The target was the helix-hairpin-helix repeat region of the Fusobacterium competence protein ComEA.

Target sequence: MTKYSFAEKEVKIIMSQGNMKEKQRGKVDINIANKGEFLAAGIASRYTDGILEYRNAVGAFEHLEELKNIKGIGEATYHKLSKKLEIGTKKNRNPLFINRADKKILSYYGFSKKEIKAIEKYREKEGRISNNIILKKIITKKQYEKYKDLFRYSK

Starting minibinder: MPETALDRRAREVQERLSAEPDLEVTFRESDDEYAVFSVRARDGKTKRILWVLANVNEIDVELPERYLAFEPTDDGFRNLIAVLKILLGLA

Predicted structure:
Amino acid sequence: MTKYSFAEKEVKIIMSQGNMKEKQRGKVDINIANKGEFLAAGIASRYTDGILEYRNAVGAFEHLEELKNIKGIGEATYHKLSKKLEIGTKKNRNPLFINRADKKILSYYGFSKKEIKAIEKYREKEGRISNNIILKKIITKKQYEKYKDLFRYSK
Amino acid sequence: MPETALDRRAREVQERLSAEPDLEVTFRESDDEYAVFSVRARDGKTKRILWVLANVNEIDVELPERYLAFEPTDDGFRNLIAVLKILLGLA
């Protein structure tokens, strides 16, 4: 809305002139839909399984771009799926147990391969990441600030 | 290998949009339904990226809450290009 608001009247004039139309995004709520609802919207089963696994692990999507954190969903698939989906329900994200999370869970939270490897190496060598001071040395500042209220340091 | 209808549409979109000197058009990815492009203003005055999804039936411009769909005709491409330029601040 904000980035396009000043141009919207000009676009409406062009759209009114012809053989083009405005389409709404689909209304399937990514945060509450069941598998049947995803399938009915035309989302292939392998993507619905990935969406549900992601949602169960992290609690909720905050942005549809998070679909790209799911294995097998790249740029084109993300844009295709986002035509059919919305974030209709906002939910809190799950705590991230930094000492229990495997590579898949860490990737869902958007950590790079380098960051995941550093986390795994530290846990293996030192037993656990015991506090935020240690975690800040292992991951990027951006990733730390994004999730700082979600981290849990227990084993 | 025979070119699919989607392949032909994707090539057409690339060619038509790339013919516009003030647009920077990049093919990103396709699946079996859509070819996806990013479009930028070549002059760099805005950092905005517009996403264009094309299939055999239509070419869509992605907006935050909706899509603008254009027919793959000469008139449709003319209007598509006009809208892209407006949204990028080029017109």

All structures and changes in binding described here were predicted by computation, not measured.

## Candidate 1: strand 5 and helix 2

R66N+L68M+D75N ranked about level with the starting design, which remained the reference. Binder R66 had formed salt bridges with target E8 and E22, whereas the neutral asparagine hydrogen-bonded to E22. The flexible M68 lay against target V11, M15 and M20, where leucine had met M15 and E22. Position 75 only grazed target N19 either way. The added hydrophobic contact may have offset the lost charge pairing.

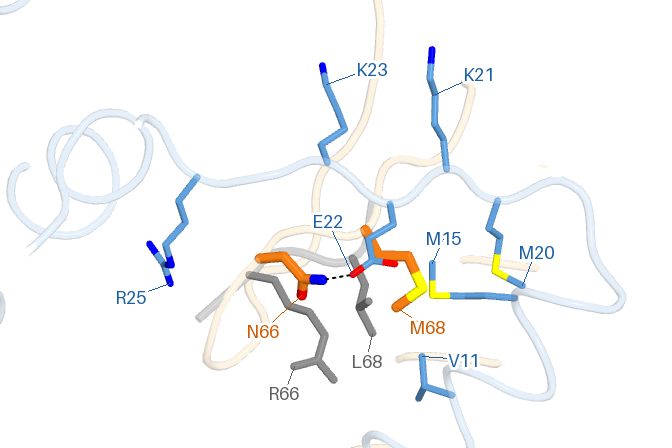
R66N and L68M near target V11, M15, M20 and E22, with old side chains gray, new ones orange and target residues blue. Here and below, any dashes link polar atoms that lie close in one sampled model; some don't hold up in repeat predictions, and the text doesn't count them.

## Candidate 2: strand 4 and helix 2

By the model, E58Q+L63T+G76L was far less likely to bind, and it was dropped. In the reference, E58 had paired with target K23, L63 had rested against target Y4, and G76 had just brushed target N19. The substitutions removed a charge, shrank a hydrophobic side chain and added bulk in place of glycine. Any could have mattered, but the variant had no reliable placement to inspect.

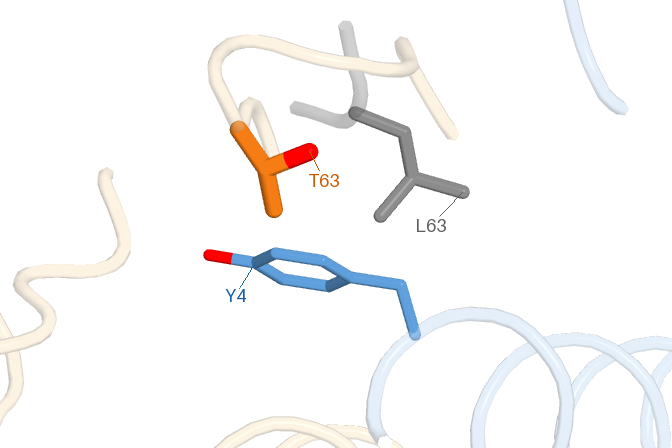
L63T beside target Y4.

## Candidate 3: the loop before strand 3

I49L made no real difference to the ranking, so the reference stood. Neither isomer made lasting contact with the target from this loop, which fitted the neutral result. Elsewhere, binder E62 gained contact with target R25, and binder E29 lost its contacts with target G74 and E75.

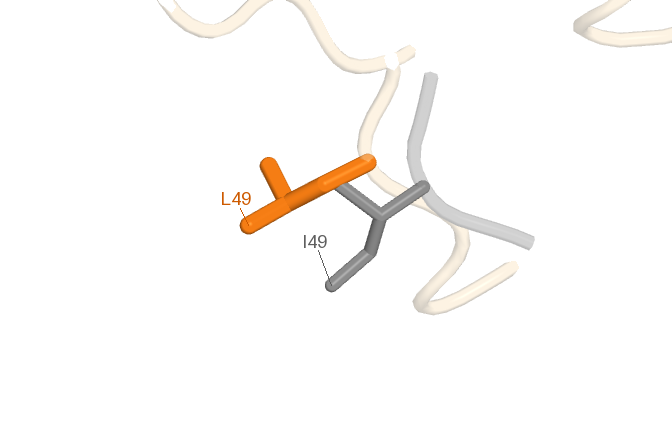
I49L, with no target residue near enough to draw.

## Candidate 4: strand 5 and helix 2

R66H+F70W+I86R also ranked about the same and was not kept. H66 gave up arginine's salt bridges but lay against target M15, E22 and Q24. W70 met target M20 as phenylalanine had, while R86 retained target I14 and lost E10. As in candidate 1, the charge at binder position 66 appeared dispensable, at least alongside these other substitutions.

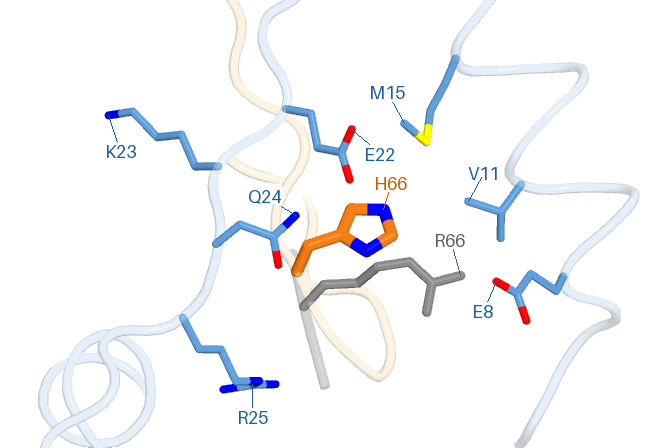
R66H among target E8, M15, E22 and Q24.

## Candidate 5: strands 1 and 4 and helix 2

E29L+E58R+N79S ranked far worse and was discarded. Binder E29 had hydrogen-bonded to the backbone of target E75 and A76 at the start of a helix, where exposed amide groups suit a carboxylate. Leucine could not accept such bonds. E58R put a positive charge where target K23 had found a partner, and N79S shortened a side chain that had touched target I14. With no dependable model of the complex, these remained possible causes only.

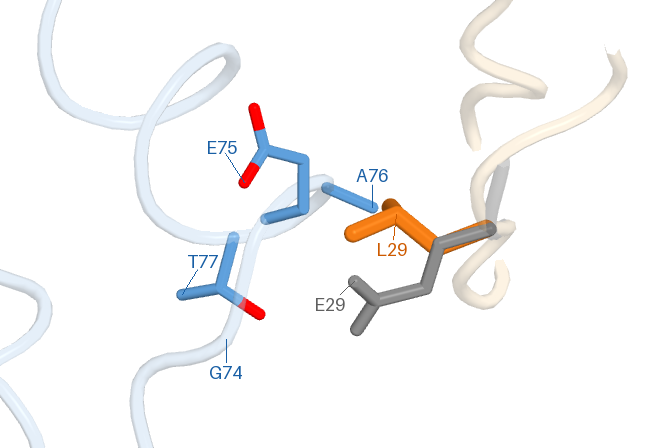
E29L near target G74, E75, A76 and T77, with the variant overlaid on the reference pose.

## Candidate 6: the loop after strand 5

E71P was more likely to bind, by the model, and became the reference. Glutamate had touched target N19, and proline touched both N19 and M20. Its nonpolar ring plausibly suited the methionine, and it may also have stiffened the loop leaving strand 5, which paired with the target's backbone. Smaller rearrangements followed, with binder I86 moving from target I14 to V11. As the only substitution, the proline could be credited with the gain.

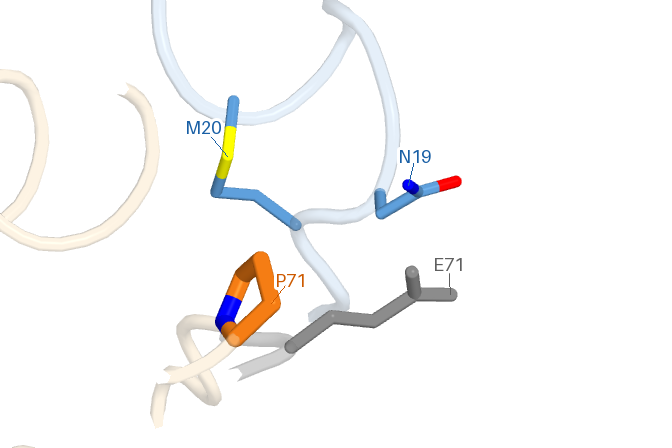
E71P beside target N19 and M20.

## Candidate 7: strands 2 and 5 and a loop

V36L+R48K+Y67F ranked better, and all three were carried into the new reference. The longer L36 kept valine's contacts with target A76 and H79 and extended to E75, perhaps covering that helix more fully. R48 had only skimmed target Y4, and K48 had no persistent contact. F67 preserved the backbone pairing with target K23 and the packing against K23 and K83.

Salt bridges also appeared from binder R28 to target E75 and from binder D32 to target R46. The leucine was a plausible contributor, but it was never tested alone.

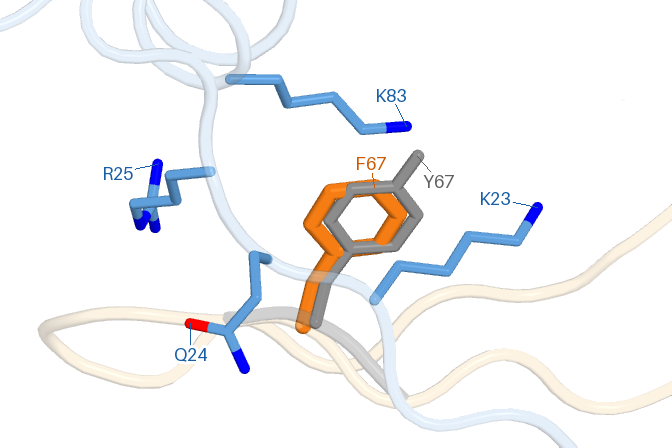
Y67F with target K23, Q24, R25 and K83.

## Candidate 8: two loops and strand 4

With D31V+D60I+E65Y the design ranked far worse, and the reference was retained. Binder D31 had hydrogen-bonded to target T77 and paired with K80, while D60 had paired with target K83. Branched hydrophobic side chains could do neither. E65 had bonded to target R25 through its backbone, which tyrosine could in principle still do. The variant could not be placed with confidence, but stripping acids from beside the target's lysines was a reasonable suspect.

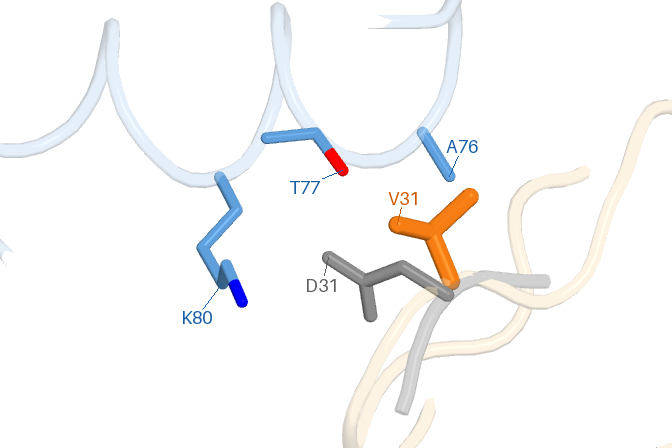
D31V near target A76, T77 and K80, with the variant superimposed on the reference pose.

## Candidate 9: strands 3 and 5

The model rated W51Y+F67Y+A69W as more likely to bind, making it the reference. The smaller Y51 kept tryptophan's contact with target H79 but lost E75. Position 67 returned to tyrosine with the same contacts. W69 maintained the backbone pairing with target K21 and lay against both K21 and K23, where alanine had packed only against K23.

A broad aromatic ring can cover the aliphatic stems of lysines, which may have helped, though the three effects were not separated. Binder E58 also switched its salt bridge from target K23 to K83.

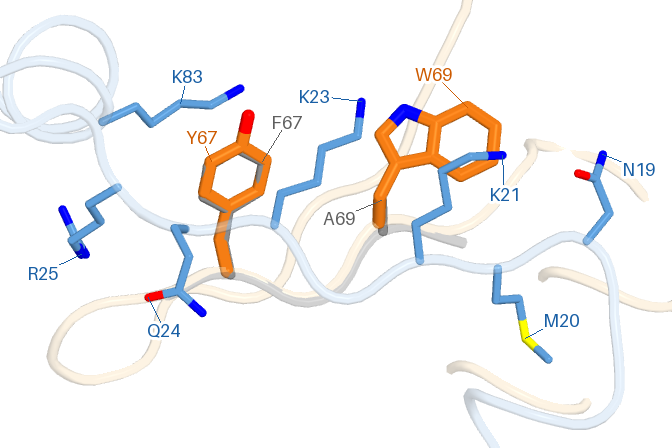
F67Y and A69W near target K21, K23, R25 and K83.

## Candidate 10: the N-terminal loop and strands 3 and 4

T4S+Y51F+E62I fell far down the ranking and was set aside. Binder position 4 had no stable contact before or after. F51 lost tyrosine's contact with target H79. I62 touched target R25 and A40 but could not reproduce glutamate's salt bridge to R25 or hydrogen bond to H79. The bridge from binder R28 to target E75 also disappeared. Losing polar groups around H79 and R25 probably contributed.

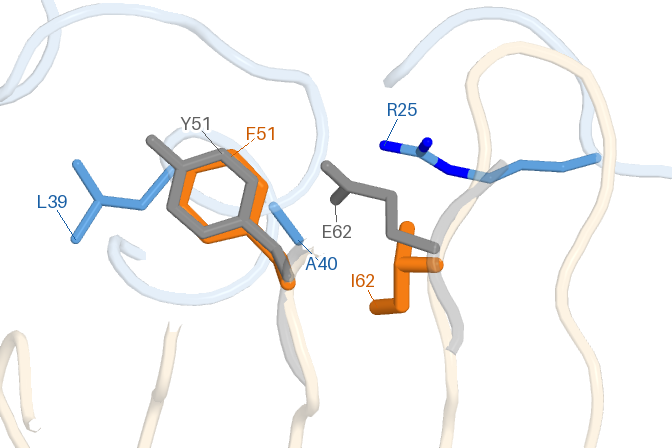
E62I and Y51F with target R25, L39 and A40, the old binder overlaid on the new pose.

## Candidate 11: strands 1 and 5 and a loop

E29H+E65W+W69Q was predicted to be much less likely to bind and was not adopted. H29 still touched target A76 but lost the hydrogen bonds to the start of that helix. Q69 kept its backbone pairing while giving up tryptophan's packing against target K21 and K23. W65 kept the backbone bond to target R25. The strand pairing thus survived, suggesting that it was not enough without suitable side chains.

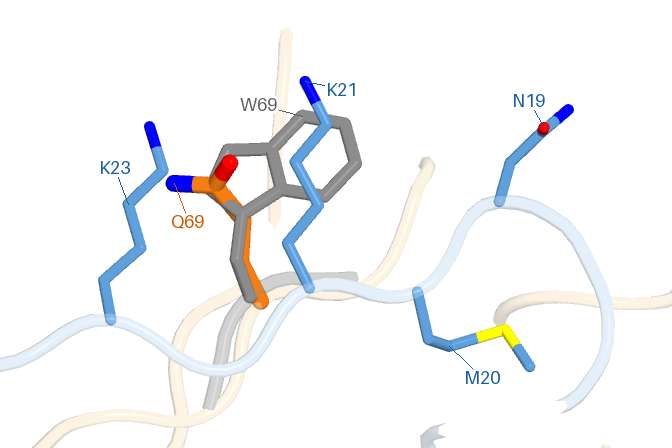
W69Q beside target N19, M20, K21 and K23.

## Candidate 12: helix 2

V83Y alone ranked far worse, leaving the reference in place. Valine had sat against target V11 and I14. Tyrosine lost V11, kept I14, reached M20 and hydrogen-bonded to the backbone of target M15. Meanwhile, binder F70 lost target M15 and binder N79 lost target M20. The ring was probably too large for this hydrophobic patch and displaced its neighbors, a cost the new hydrogen bond did not repay.

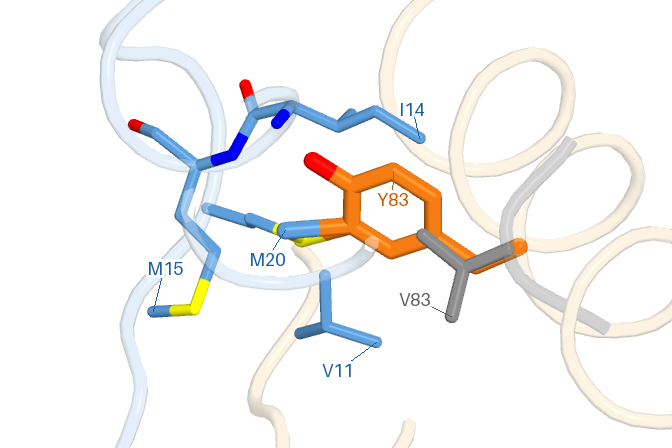
V83Y among target V11, I14, M15 and M20.

## Candidate 13: strands 1 and 5 and a loop

By the model, binding was far less likely with E29R+E65K+F70Y, so it went no further. R29 replaced the acid at the start of the target's helix with a positive group poorly suited to backbone amides. K65 reversed a charge near target R25, and Y70 added a hydroxyl to a ring that had lain against target M15 and M20. No trustworthy pose emerged to distinguish these possibilities.

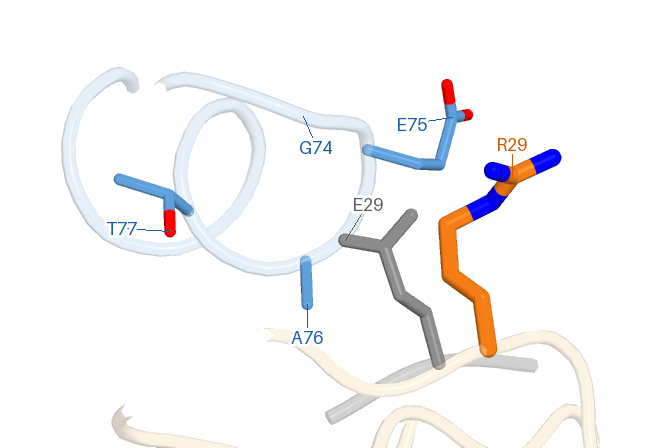
E29R near target G74, E75, A76 and T77.

## Candidate 14: strands 1 and 5

R28F+R66Q+Y67F ranked much worse and was rejected. F28 lost arginine's salt bridge with target E75 and found no lasting replacement. Q66 touched target E22 but lost the bridges to E8 and E22. F67 kept its backbone pairing, though its packing shifted from target K23 to R25. Earlier candidates had tolerated both F67 and the loss of R66, which cast suspicion on R28F or on the combined losses.

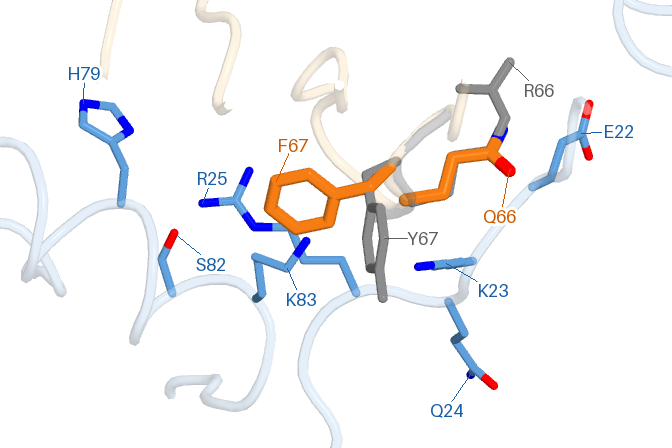
Y67F and R66Q near target E22, K23, R25 and K83.

## Candidate 15: strands 1 and 5 and a loop

E29D+E33K+R66M ranked far below the reference and was not kept. Aspartate preserved the charge at 29 but may have been too short to reach the target's backbone. K33 put a positive charge where glutamate had paired with target K80, and M66 could not form salt bridges with target E8 or E22. The predicted placement was too uncertain to assign blame.

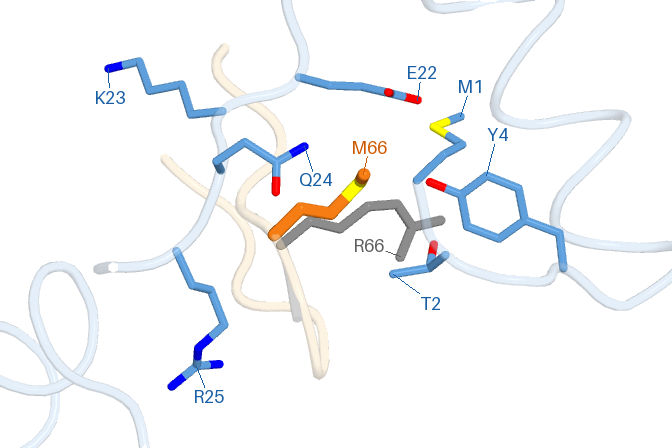
R66M with target Y4, E22, Q24 and R25.

## What the predictions favor

The best design was candidate 9, which carried V36L+R48K+W51Y+A69W+E71P and ranked far better than the start, with a confidently predicted interface.

Final sequence: MPETALDRRAREVQERLSAEPDLEVTFRESDDEYALFSVRARDGKTKKILYVLANVNEIDVELPERYLWFPPTDDGFRNLIAVLKILLGLA

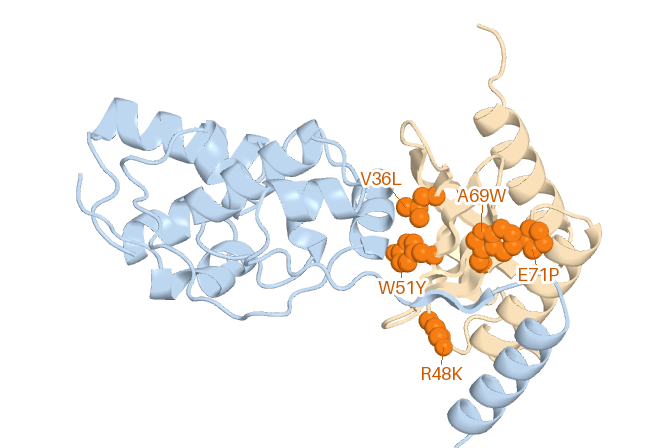
The final complex, with the target pale blue, the binder pale orange and side chains that differ from the start as orange spheres.

The predictions favor backbone pairing from binder positions 65, 67 and 69 to target R25, K23 and K21, with aromatic side chains at 67 and 69 and proline at 71. Binder L68, F70, V83, I86 and L87 covered the hydrophobic patch around target V11, I14, M15 and M20. Position 83 appeared to need a compact hydrophobic residue, and tyrosine there was the only large loss traced to one substitution.

On the target's helix from E75 to K83, the predictions favor L36, Y51 and L53 against H79, R28 opposite E75, and E29 at the exposed backbone. They also favor acids at binder 31 to 33 near target K80, at 58 and 60 near K83, and at 62 near R25 and H79. Every candidate that replaced E29 or removed an acid at 31, 33, 58, 60 or 62 ranked far worse, although always alongside other substitutions. Neutralizing or reversing those charges is therefore best avoided, whereas binder positions 49 and 66 showed some room for variation.